Substitutions in a minibinder against a DUF302 protein

The target was a DUF302 domain-containing protein from Gammaproteobacteria. Its site comprised two helices and neighbouring loop and strand segments, with acidic side chains scattered among nonpolar ones.

Target sequence: MALQLTRLALLAFLVLGASAANAQPQRDHYDRVAPADKQFADVVLDLEQAIGDENFAIVGRNDIGDAVRRRGHADFPDAVIVQFCNLEYARQVIEIDPSYMLYMPCRVVAFEQDGRVHAASLLLPTETERAAFNELATTINAAIRRIVDFAVVPLVPSK

Starting 65-residue minibinder: QEEEEEIEKVMEKFRKKFKKLDPREEYVVYRFLKRYLKQGLSPKEVFELIIRRRELYEKFREEDQ

In silico complex, binder last:
């Protein structure tokens, strides 16, 4: 009786564990949550600084949260898209295959969800048919991860 | 409009004090001024904050290596 229950519990645990790994993961999605005391505006400033320090130019901002609030949704959470570009990376991608521009997100987002500020980006695929693109994508993804990770580093309060 | 003029005056002081700011640096400086001047920080305090965050990023990047 007890041995049978132990075997059933182990099997159920293994099955549940395997099922928990089932979701179609966003292999190309990188999301980090800022400390509870880091405000949205400060997350965005660190994103913008990191983008510039990675040798990207910021080419646009779309402050969606503010725009939605101004349209009468006063409690709408903060959300922004920051668009950036590196023309040398773009040139290399286009020379490999212009259709691969579809894999270049050229943006990071910051948003509020469940009382916390997130920073996030898509990542480029690194296992395509084009090895030269895969190597470049690995380099670009490392920069994107650093940008997103820095956005969620604690801000030391000034007194 | 008046806020933007105040920020631009501070930007001009930064450009004179730091002979070269590339456009990426100027964008970031402007964004920090817009955020922190109205929070009561002086232009000097904003500049010191920018330097500290940049130094922190450089350490962050070194650890990623």
């Amino acid at each position: 009786m007890a041995l049978q229950l132990t075997r059933l519990a182990l099997l159920a645990f293994l099955v549940l564990g395997a099922s928990a790994a089932n979701a179609q993961p966003q292999r190309d999605h990188y999301d980090r949550v800022a400390p509870a005391d880091k405000q949205f505006a400060d997350v965005v400033l660190d994103l913008e600084q990191a983008i510039g320090d990675e040798n990207f130019a910021i080419v646009g901002r779309n402050d969606i949260g503010d725009a939605v609030r101004r349209r009468g949704h006063a409690d709408f959470p903060d959300a922004v898209i920051v668009q950036f570009c590196n023309l040398e990376y773009a040139r290399q991608v286009i020379e490999i295959d212009p259709s691969y521009m579809l894999y270049m997100p050229c943006r990071v987002v910051a948003f509020e969800q469940d009382g916390r500020v997130h920073a996030a980006s898509l990542l480029l695929p690194t296992e395509t048919e084009r090895a030269a693109f895969n190597e470049l994508a690995t380099t670009i993804n490392a920069a994107i991860r650093r940008i997103v990770d820095f956005a969620v580093v604690p801000l030391v309060p000034s007194k | 409009q008046e806020e933007e003029e105040e920020i631009e005056k501070v930007m001009e002081k930064f450009r004179k004090k730091f002979k070269k700011l590339d456009p990426r640096e100027e964008y970031v400086v402007y964004r920090f001024l817009k955020r922190y001047l109205k929070q009561g920080l002086s232009p000097k305090e904003v500049f010191e904050l920018i330097i500290r965050r940049r130094e922190l990023y450089e350490k962050f990047r070194e650890e990623d290596q």

The binder's second helix lay along the target around Leu45 and Glu48, and its third around the target's Glu54 and Phe150. All structures and effects described here were computed, and none was confirmed by experiment.

The first design carried Phe32→Met/Arg35→Met in the second helix. Both old residues had rested on target Leu45, and the arginine had also touched target Ala41, hydrogen-bonded to Gln39 and formed a salt bridge with Asp42. By the model's reckoning, this variant was a far weaker binder than the start, which remained the current lead. It could not be placed reliably, though losing the arginine's polar bonds may have contributed.

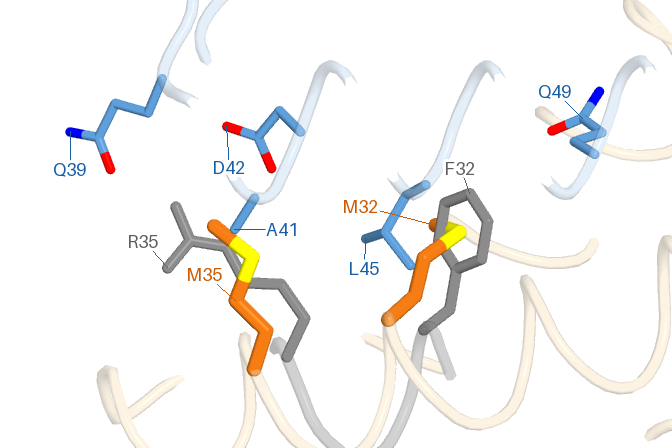
Phe32→Met/Arg35→Met overlaid on the earlier pose, with old side chains gray, new ones orange, and target residues including Asp42 and Leu45 blue. Dashes in these pictures mark polar contacts in a single prediction; a bond that most other predictions lack is treated as absent in the text.

Phe32→Arg/Phe60→Met replaced the ring on target Leu45 and a third-helix ring lying against target Arg146, Asp149, Phe150 and Val153. As a result, predicted affinity increased, and this design became the current lead. Binder Arg32 still touched target Leu45 while adding a salt bridge to Asp46 and a hydrogen bond to Gln49; binder Met60 retained target Asp149 and Phe150. Arginine's nonpolar stem and charged tip plausibly suited this mixed surface, although neither substitution was tested alone.

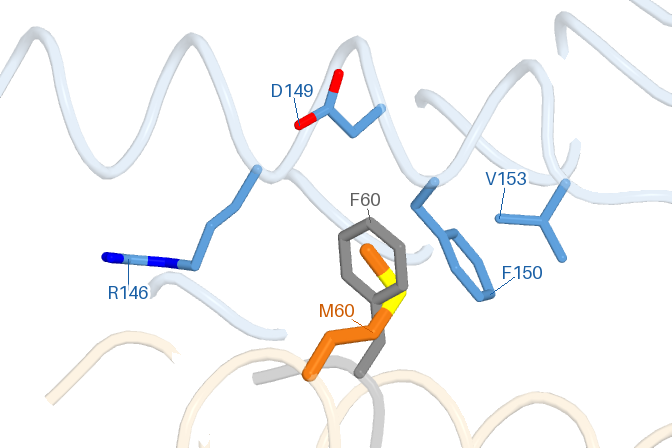
Phe60→Met beside target Arg146, Asp149, Phe150 and Val153.

Next came Val28→Thr/Tyr57→Trp. The second-helix valine had touched target Glu48 and Gln49. The third-helix tyrosine had nestled among target Ala50, Asp53, Glu54, Arg146 and Phe150, hydrogen-bonding to Glu54. With these substitutions, the computed verdict for binding was impairment. Tryptophan kept the same neighbours without the hydrogen bond, and threonine lost target Glu48. Either loss could have mattered.

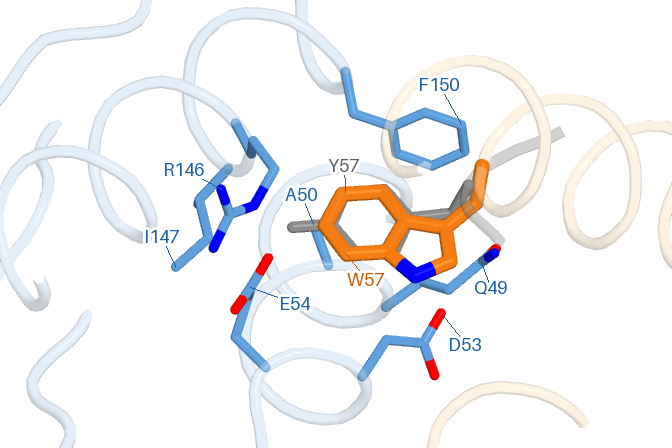
Tyr57→Trp among target Ala50, Asp53, Glu54 and Phe150.

Arg54→Leu/Arg61→Lys altered the third helix. Binder Arg54 had only grazed target Gln49 and Asp53, whereas binder Arg61 had paired with target Glu54, bonded to the Asp53 backbone and leaned on Arg146. The model judged the variant a much weaker binder than the current lead. Leucine settled against target Gln49, but lysine scarcely reached the arginine's partners. Its shorter side chain probably could not reproduce the bonds of the broad guanidinium group, though the leucine may share the blame.

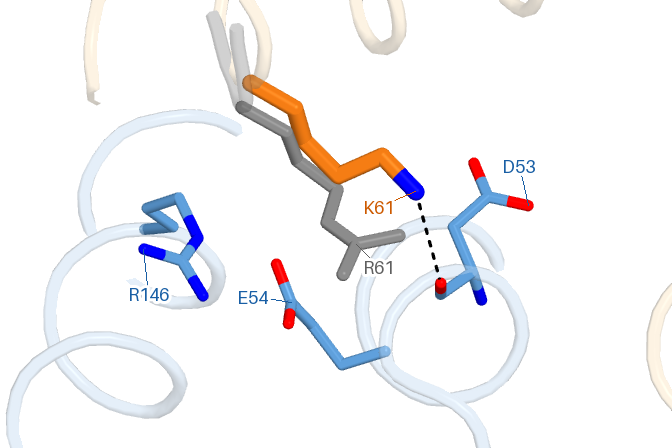
Arg61→Lys near target Asp53, Glu54 and Arg146.

Val28→His/Tyr57→Lys again replaced the valine beside target Glu48 and Gln49 and the tyrosine bonded to target Glu54. Modelled affinity decreased as a result. Histidine preserved the valine's contacts, while lysine touched target Ala50, Asp53 and Phe150 but lost Glu54 and Arg146. A positive charge seemed a poor substitute for the tyrosine ring, even among acidic neighbours.

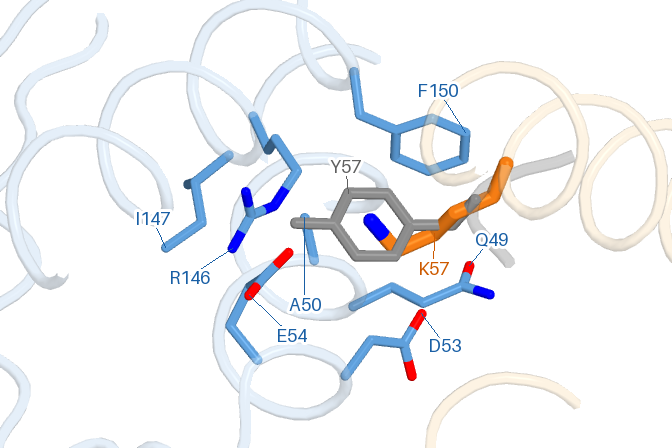
Tyr57→Lys with target Ala50, Asp53, Glu54 and Phe150.

Arg35→His/Arg53→Ala removed the partner of target Asp42 and a well-connected third-helix arginine. Binder Arg53 had formed a salt bridge with target Asp46, lain against Phe150 and Leu155, and made backbone-mediated hydrogen bonds with Gln49 and Pro154. Once the pair was introduced, the prediction was severely impaired binding. Histidine touched only target Leu45, and alanine hardly reached the target. Leaving both target aspartates without these arginines was a likely cause.

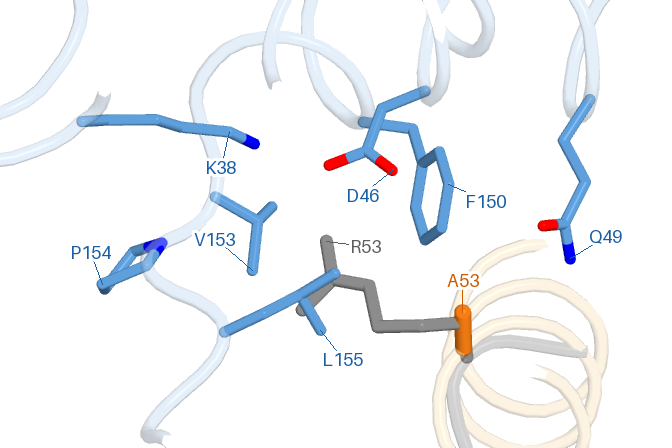
Arg53→Ala near target Asp46, Gln49, Phe150, Pro154 and Leu155.

In Tyr36→Asn/Asp64→Tyr, the outgoing second-helix tyrosine had hydrogen-bonded to target Asp42 and touched Leu155, while the aspartate near the binder's end had paired with target Arg146. By the model's estimate, this design bound far more weakly than the current lead. Asparagine made no lasting contact. The new tyrosine lay on target Arg146 and bonded to Asp149, apparently too little to repay the lost salt bridge and the old tyrosine's contacts.

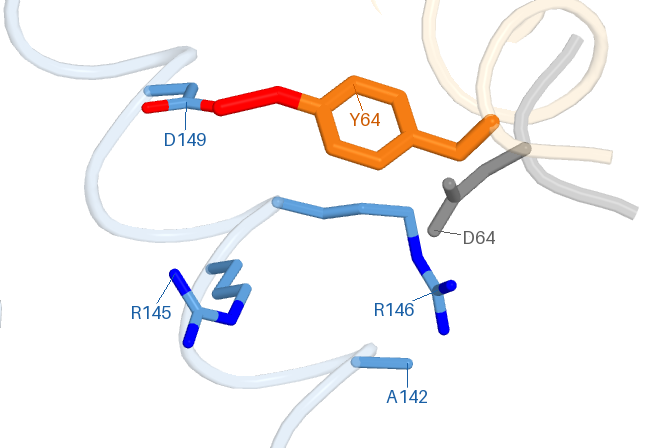
Asp64→Tyr beside target Ala142, Arg145, Arg146 and Asp149.

Arg32→His/Tyr57→Asp exchanged an arginine paired with target Asp46 and the ring lying among target Ala50, Glu54 and Phe150. Predicted affinity consequently fell sharply. No dependable arrangement emerged, so the new contacts were unknown. Histidine is short and mostly neutral, and aspartate would have faced target Asp53 and Glu54, so lost attraction and added repulsion were both plausible.

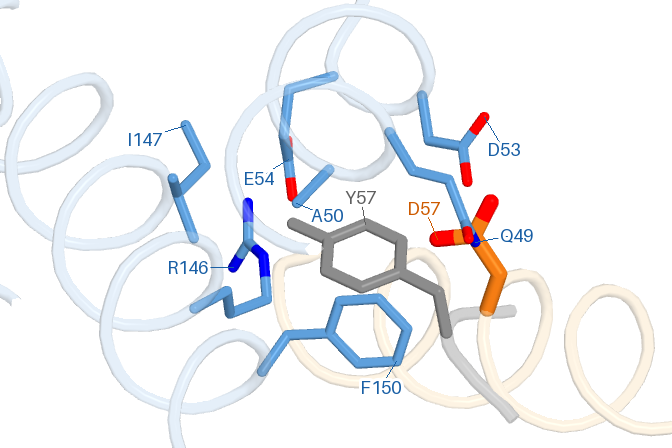
Tyr57→Asp overlaid on the earlier pose, near target Asp53, Glu54 and Phe150.

Arg53→Glu, made alone, reversed the charge of the residue spanning target Asp46, Phe150 and Leu155. The computed verdict was a large impairment of binding. The model could not position this binder with confidence, but a carboxylate would presumably have repelled target Asp46 where arginine had attracted it.

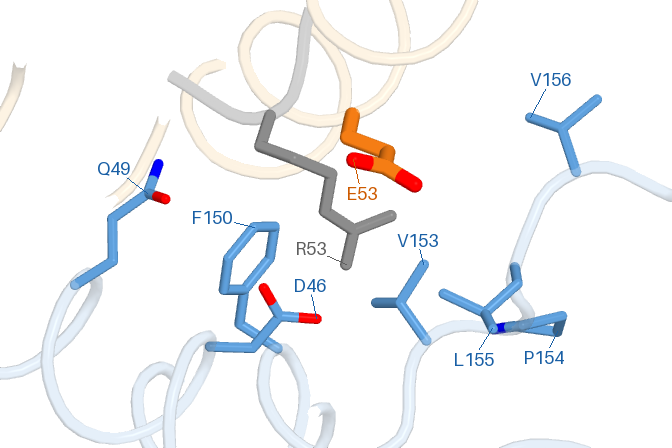
Arg53→Glu with target Asp46, Gln49, Phe150 and Leu155.

Tyr57→Val put a small branched side chain in place of the ring that touched target Phe150 and bonded to Glu54. The model rated this variant far weaker than the current lead, and its placement was uncertain. This single substitution showed that the tyrosine itself mattered to the prediction. Together with the tryptophan, lysine and aspartate designs, it suggested a need for both the ring's reach and its hydroxyl.

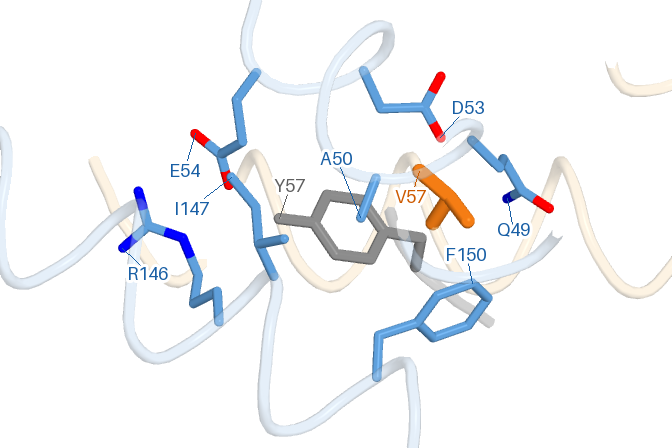
Tyr57→Val overlaid on the earlier pose, among target Ala50, Glu54 and Phe150.

Arg24→Thr/Val28→Tyr changed the early part of the second helix, where the arginine had merely brushed target Ala57 and Ile58 and the valine had touched Glu48 and Gln49. As a result, expected affinity rose, and both substitutions joined the current lead. Threonine fitted against target Gly52 and Ile58, hydrogen-bonding to the latter's backbone. Tyrosine kept the valine's contacts and bonded to target Asp53, while binder Tyr27 gained contacts with target Glu48, Ile58 and Arg61. Together, the substitutions seemed to seat this end of the helix more closely.

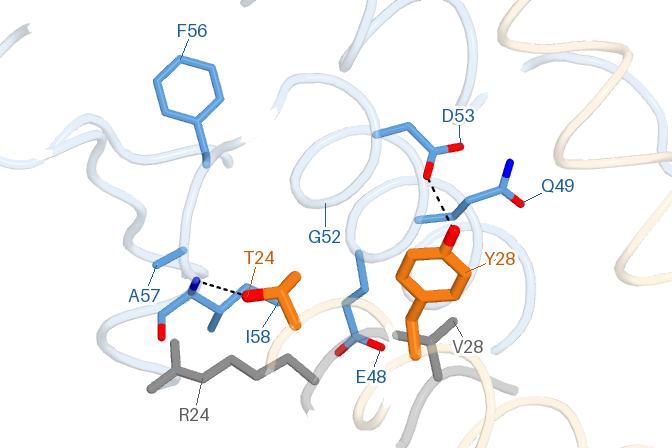
Arg24→Thr/Val28→Tyr beside target Glu48, Gln49, Gly52, Asp53 and Ile58.

Tyr28→Phe/Arg53→Ala removed the hydroxyl bonded to target Asp53 and the arginine that reached target Asp46, Phe150 and Leu155. With both introduced, the forecast for binding was impairment. Phenylalanine stayed on target Glu48 and Gln49 without the hydrogen bond, alanine kept only target Leu155, and binder Thr24 lost its hold. The missing polar bonds probably counted, though their shares could not be separated.

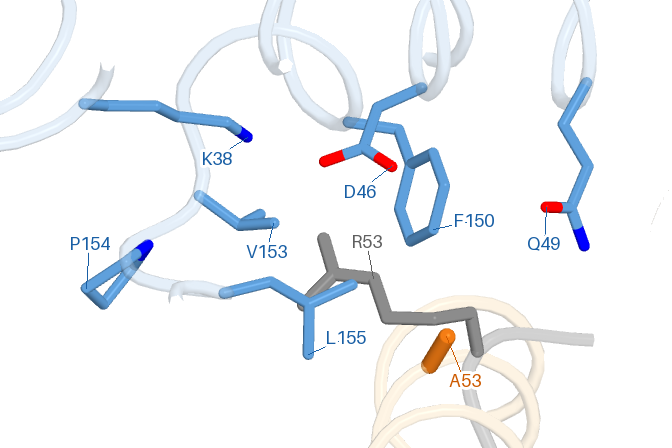
Arg53→Ala alongside target Asp46, Phe150 and Leu155.

Leu49→Asn changed a third-helix residue that had no persistent contact with the target. By the model's reckoning, the variant was a far weaker binder than the current lead. It had no trustworthy placement, and interface contacts did not explain the result. Leucine may have supported the binder's own fold, which polar asparagine, a poor helix former, would do less well.

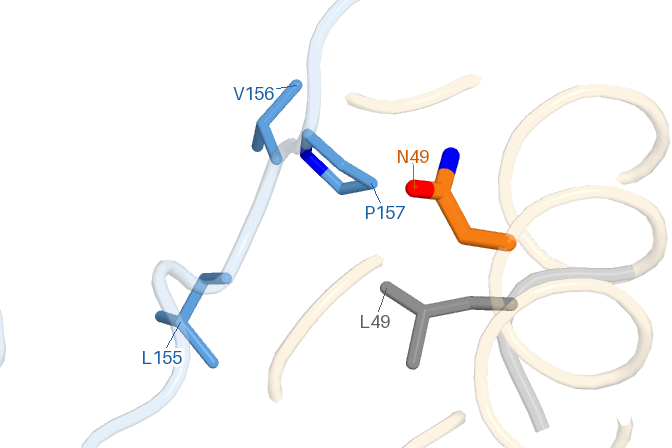
Leu49→Asn near target Leu155, Val156 and Pro157.

Arg32→Lys kept the charge of a residue that had paired with target Asp46, touched Leu45, and hydrogen-bonded to Gln49 and the Leu45 backbone. Predicted affinity increased as a result, and lysine was carried into the current lead. It gave up the backbone bond but retained the other interactions and also pressed against target Gln49. Nearby, binder Tyr36 gained packing against target Asp42 and Leu155. The slimmer side chain may have let its surroundings fit more snugly.

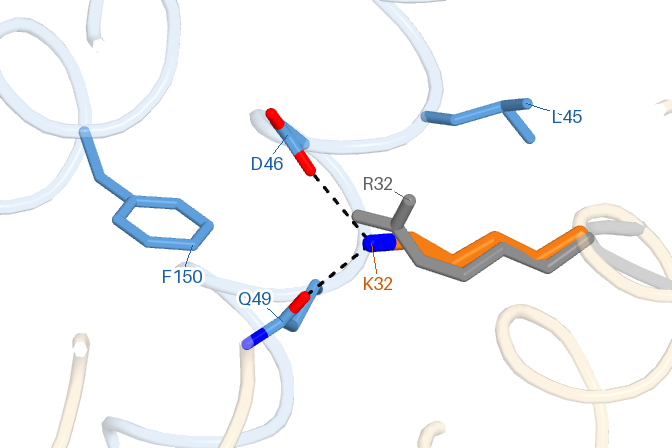
Arg32→Lys with target Leu45, Asp46, Gln49 and Phe150.

Lys32→Arg/Tyr36→Phe replaced that lysine, lying on target Leu45 and Gln49, and removed the hydroxyl bonded to target Asp42. The modelled verdict was heavily impaired binding. Arginine now paired with target Asp42 as well as Asp46 but left Gln49, phenylalanine kept only target Leu155, and binder Thr24 disengaged. The drop exceeded the earlier gain from lysine, suggesting that the hydroxyl also mattered.

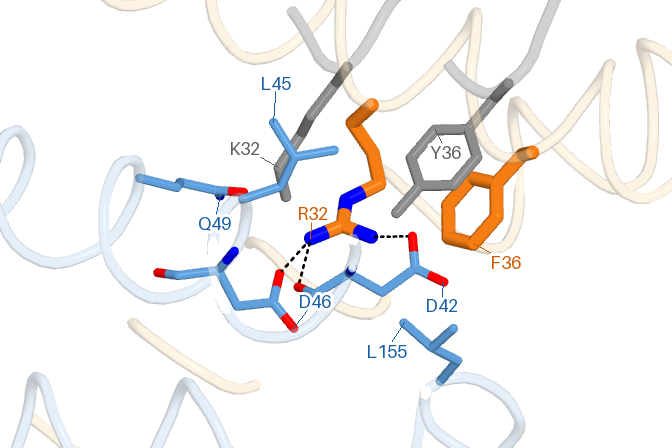
Lys32→Arg/Tyr36→Phe beside target Asp42, Leu45, Asp46, Gln49 and Leu155.

Leu49→Asn was then made in the lysine-containing lead, where the leucine just skimmed target Leu155. The model reckoned this variant a weaker binder than the current lead. Asparagine found no stable partner, binder Tyr36 lost packing against target Asp42 and Leu155, and binder Arg61 lost its bond to the target Asp53 backbone. Although milder than before, the penalty again suggested an indirect, structural role for leucine.

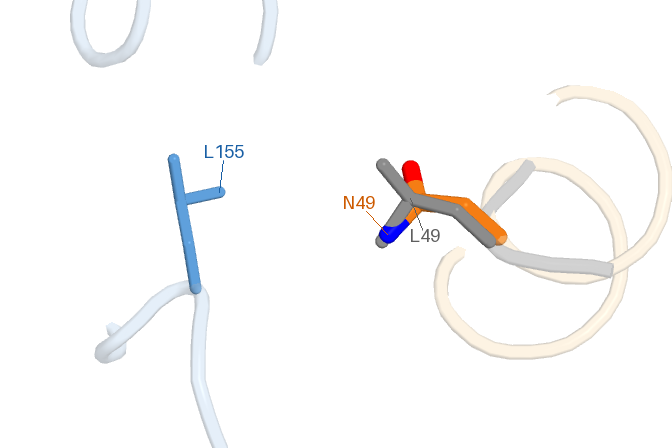
Leu49→Asn beside target Leu155.

The best design overall carried Arg24→Thr/Val28→Tyr/Phe32→Lys/Phe60→Met and was predicted to bind far better than the start, with a confidently modelled interface.

Its sequence: QEEEEEIEKVMEKFRKKFKKLDPTEEYYVYRKLKRYLKQGLSPKEVFELIIRRRELYEKMREEDQ

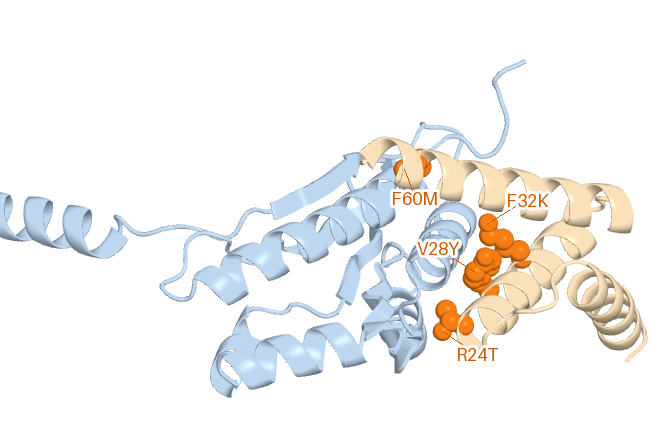
The final complex, with the target pale blue, the binder pale orange, and side chains that differ from the start as orange spheres.

The predictions favored a binder that covered the target's Leu45, Phe150 and Leu155 while offering positive charges and hydroxyls to the surrounding acids. On the binder's second helix, that meant lysine at 32 for target Asp46 and Gln49, and arginine at 35 and tyrosine at 36 for target Asp42. Threonine at 24 and tyrosine at 28 were favored as a pair, reaching target Ile58 and Asp53. Binder Arg31 paired with target Glu48 but was never varied.

On the binder's third helix, the clearest preferences were arginine at 53 for target Asp46 and tyrosine at 57 between target Glu54 and Phe150. Paired substitutions also supported arginine at 61 and allowed methionine at 60. The predictions disfavored an acid at binder position 53, shortening the side chains at 35, 53 or 57, stripping the interface tyrosines of their hydroxyls, and putting asparagine in place of binder Leu49. Charge alone was an incomplete guide: lysine was favored at 32, yet the designs carrying it at 57 or 61 were predicted to bind more weakly.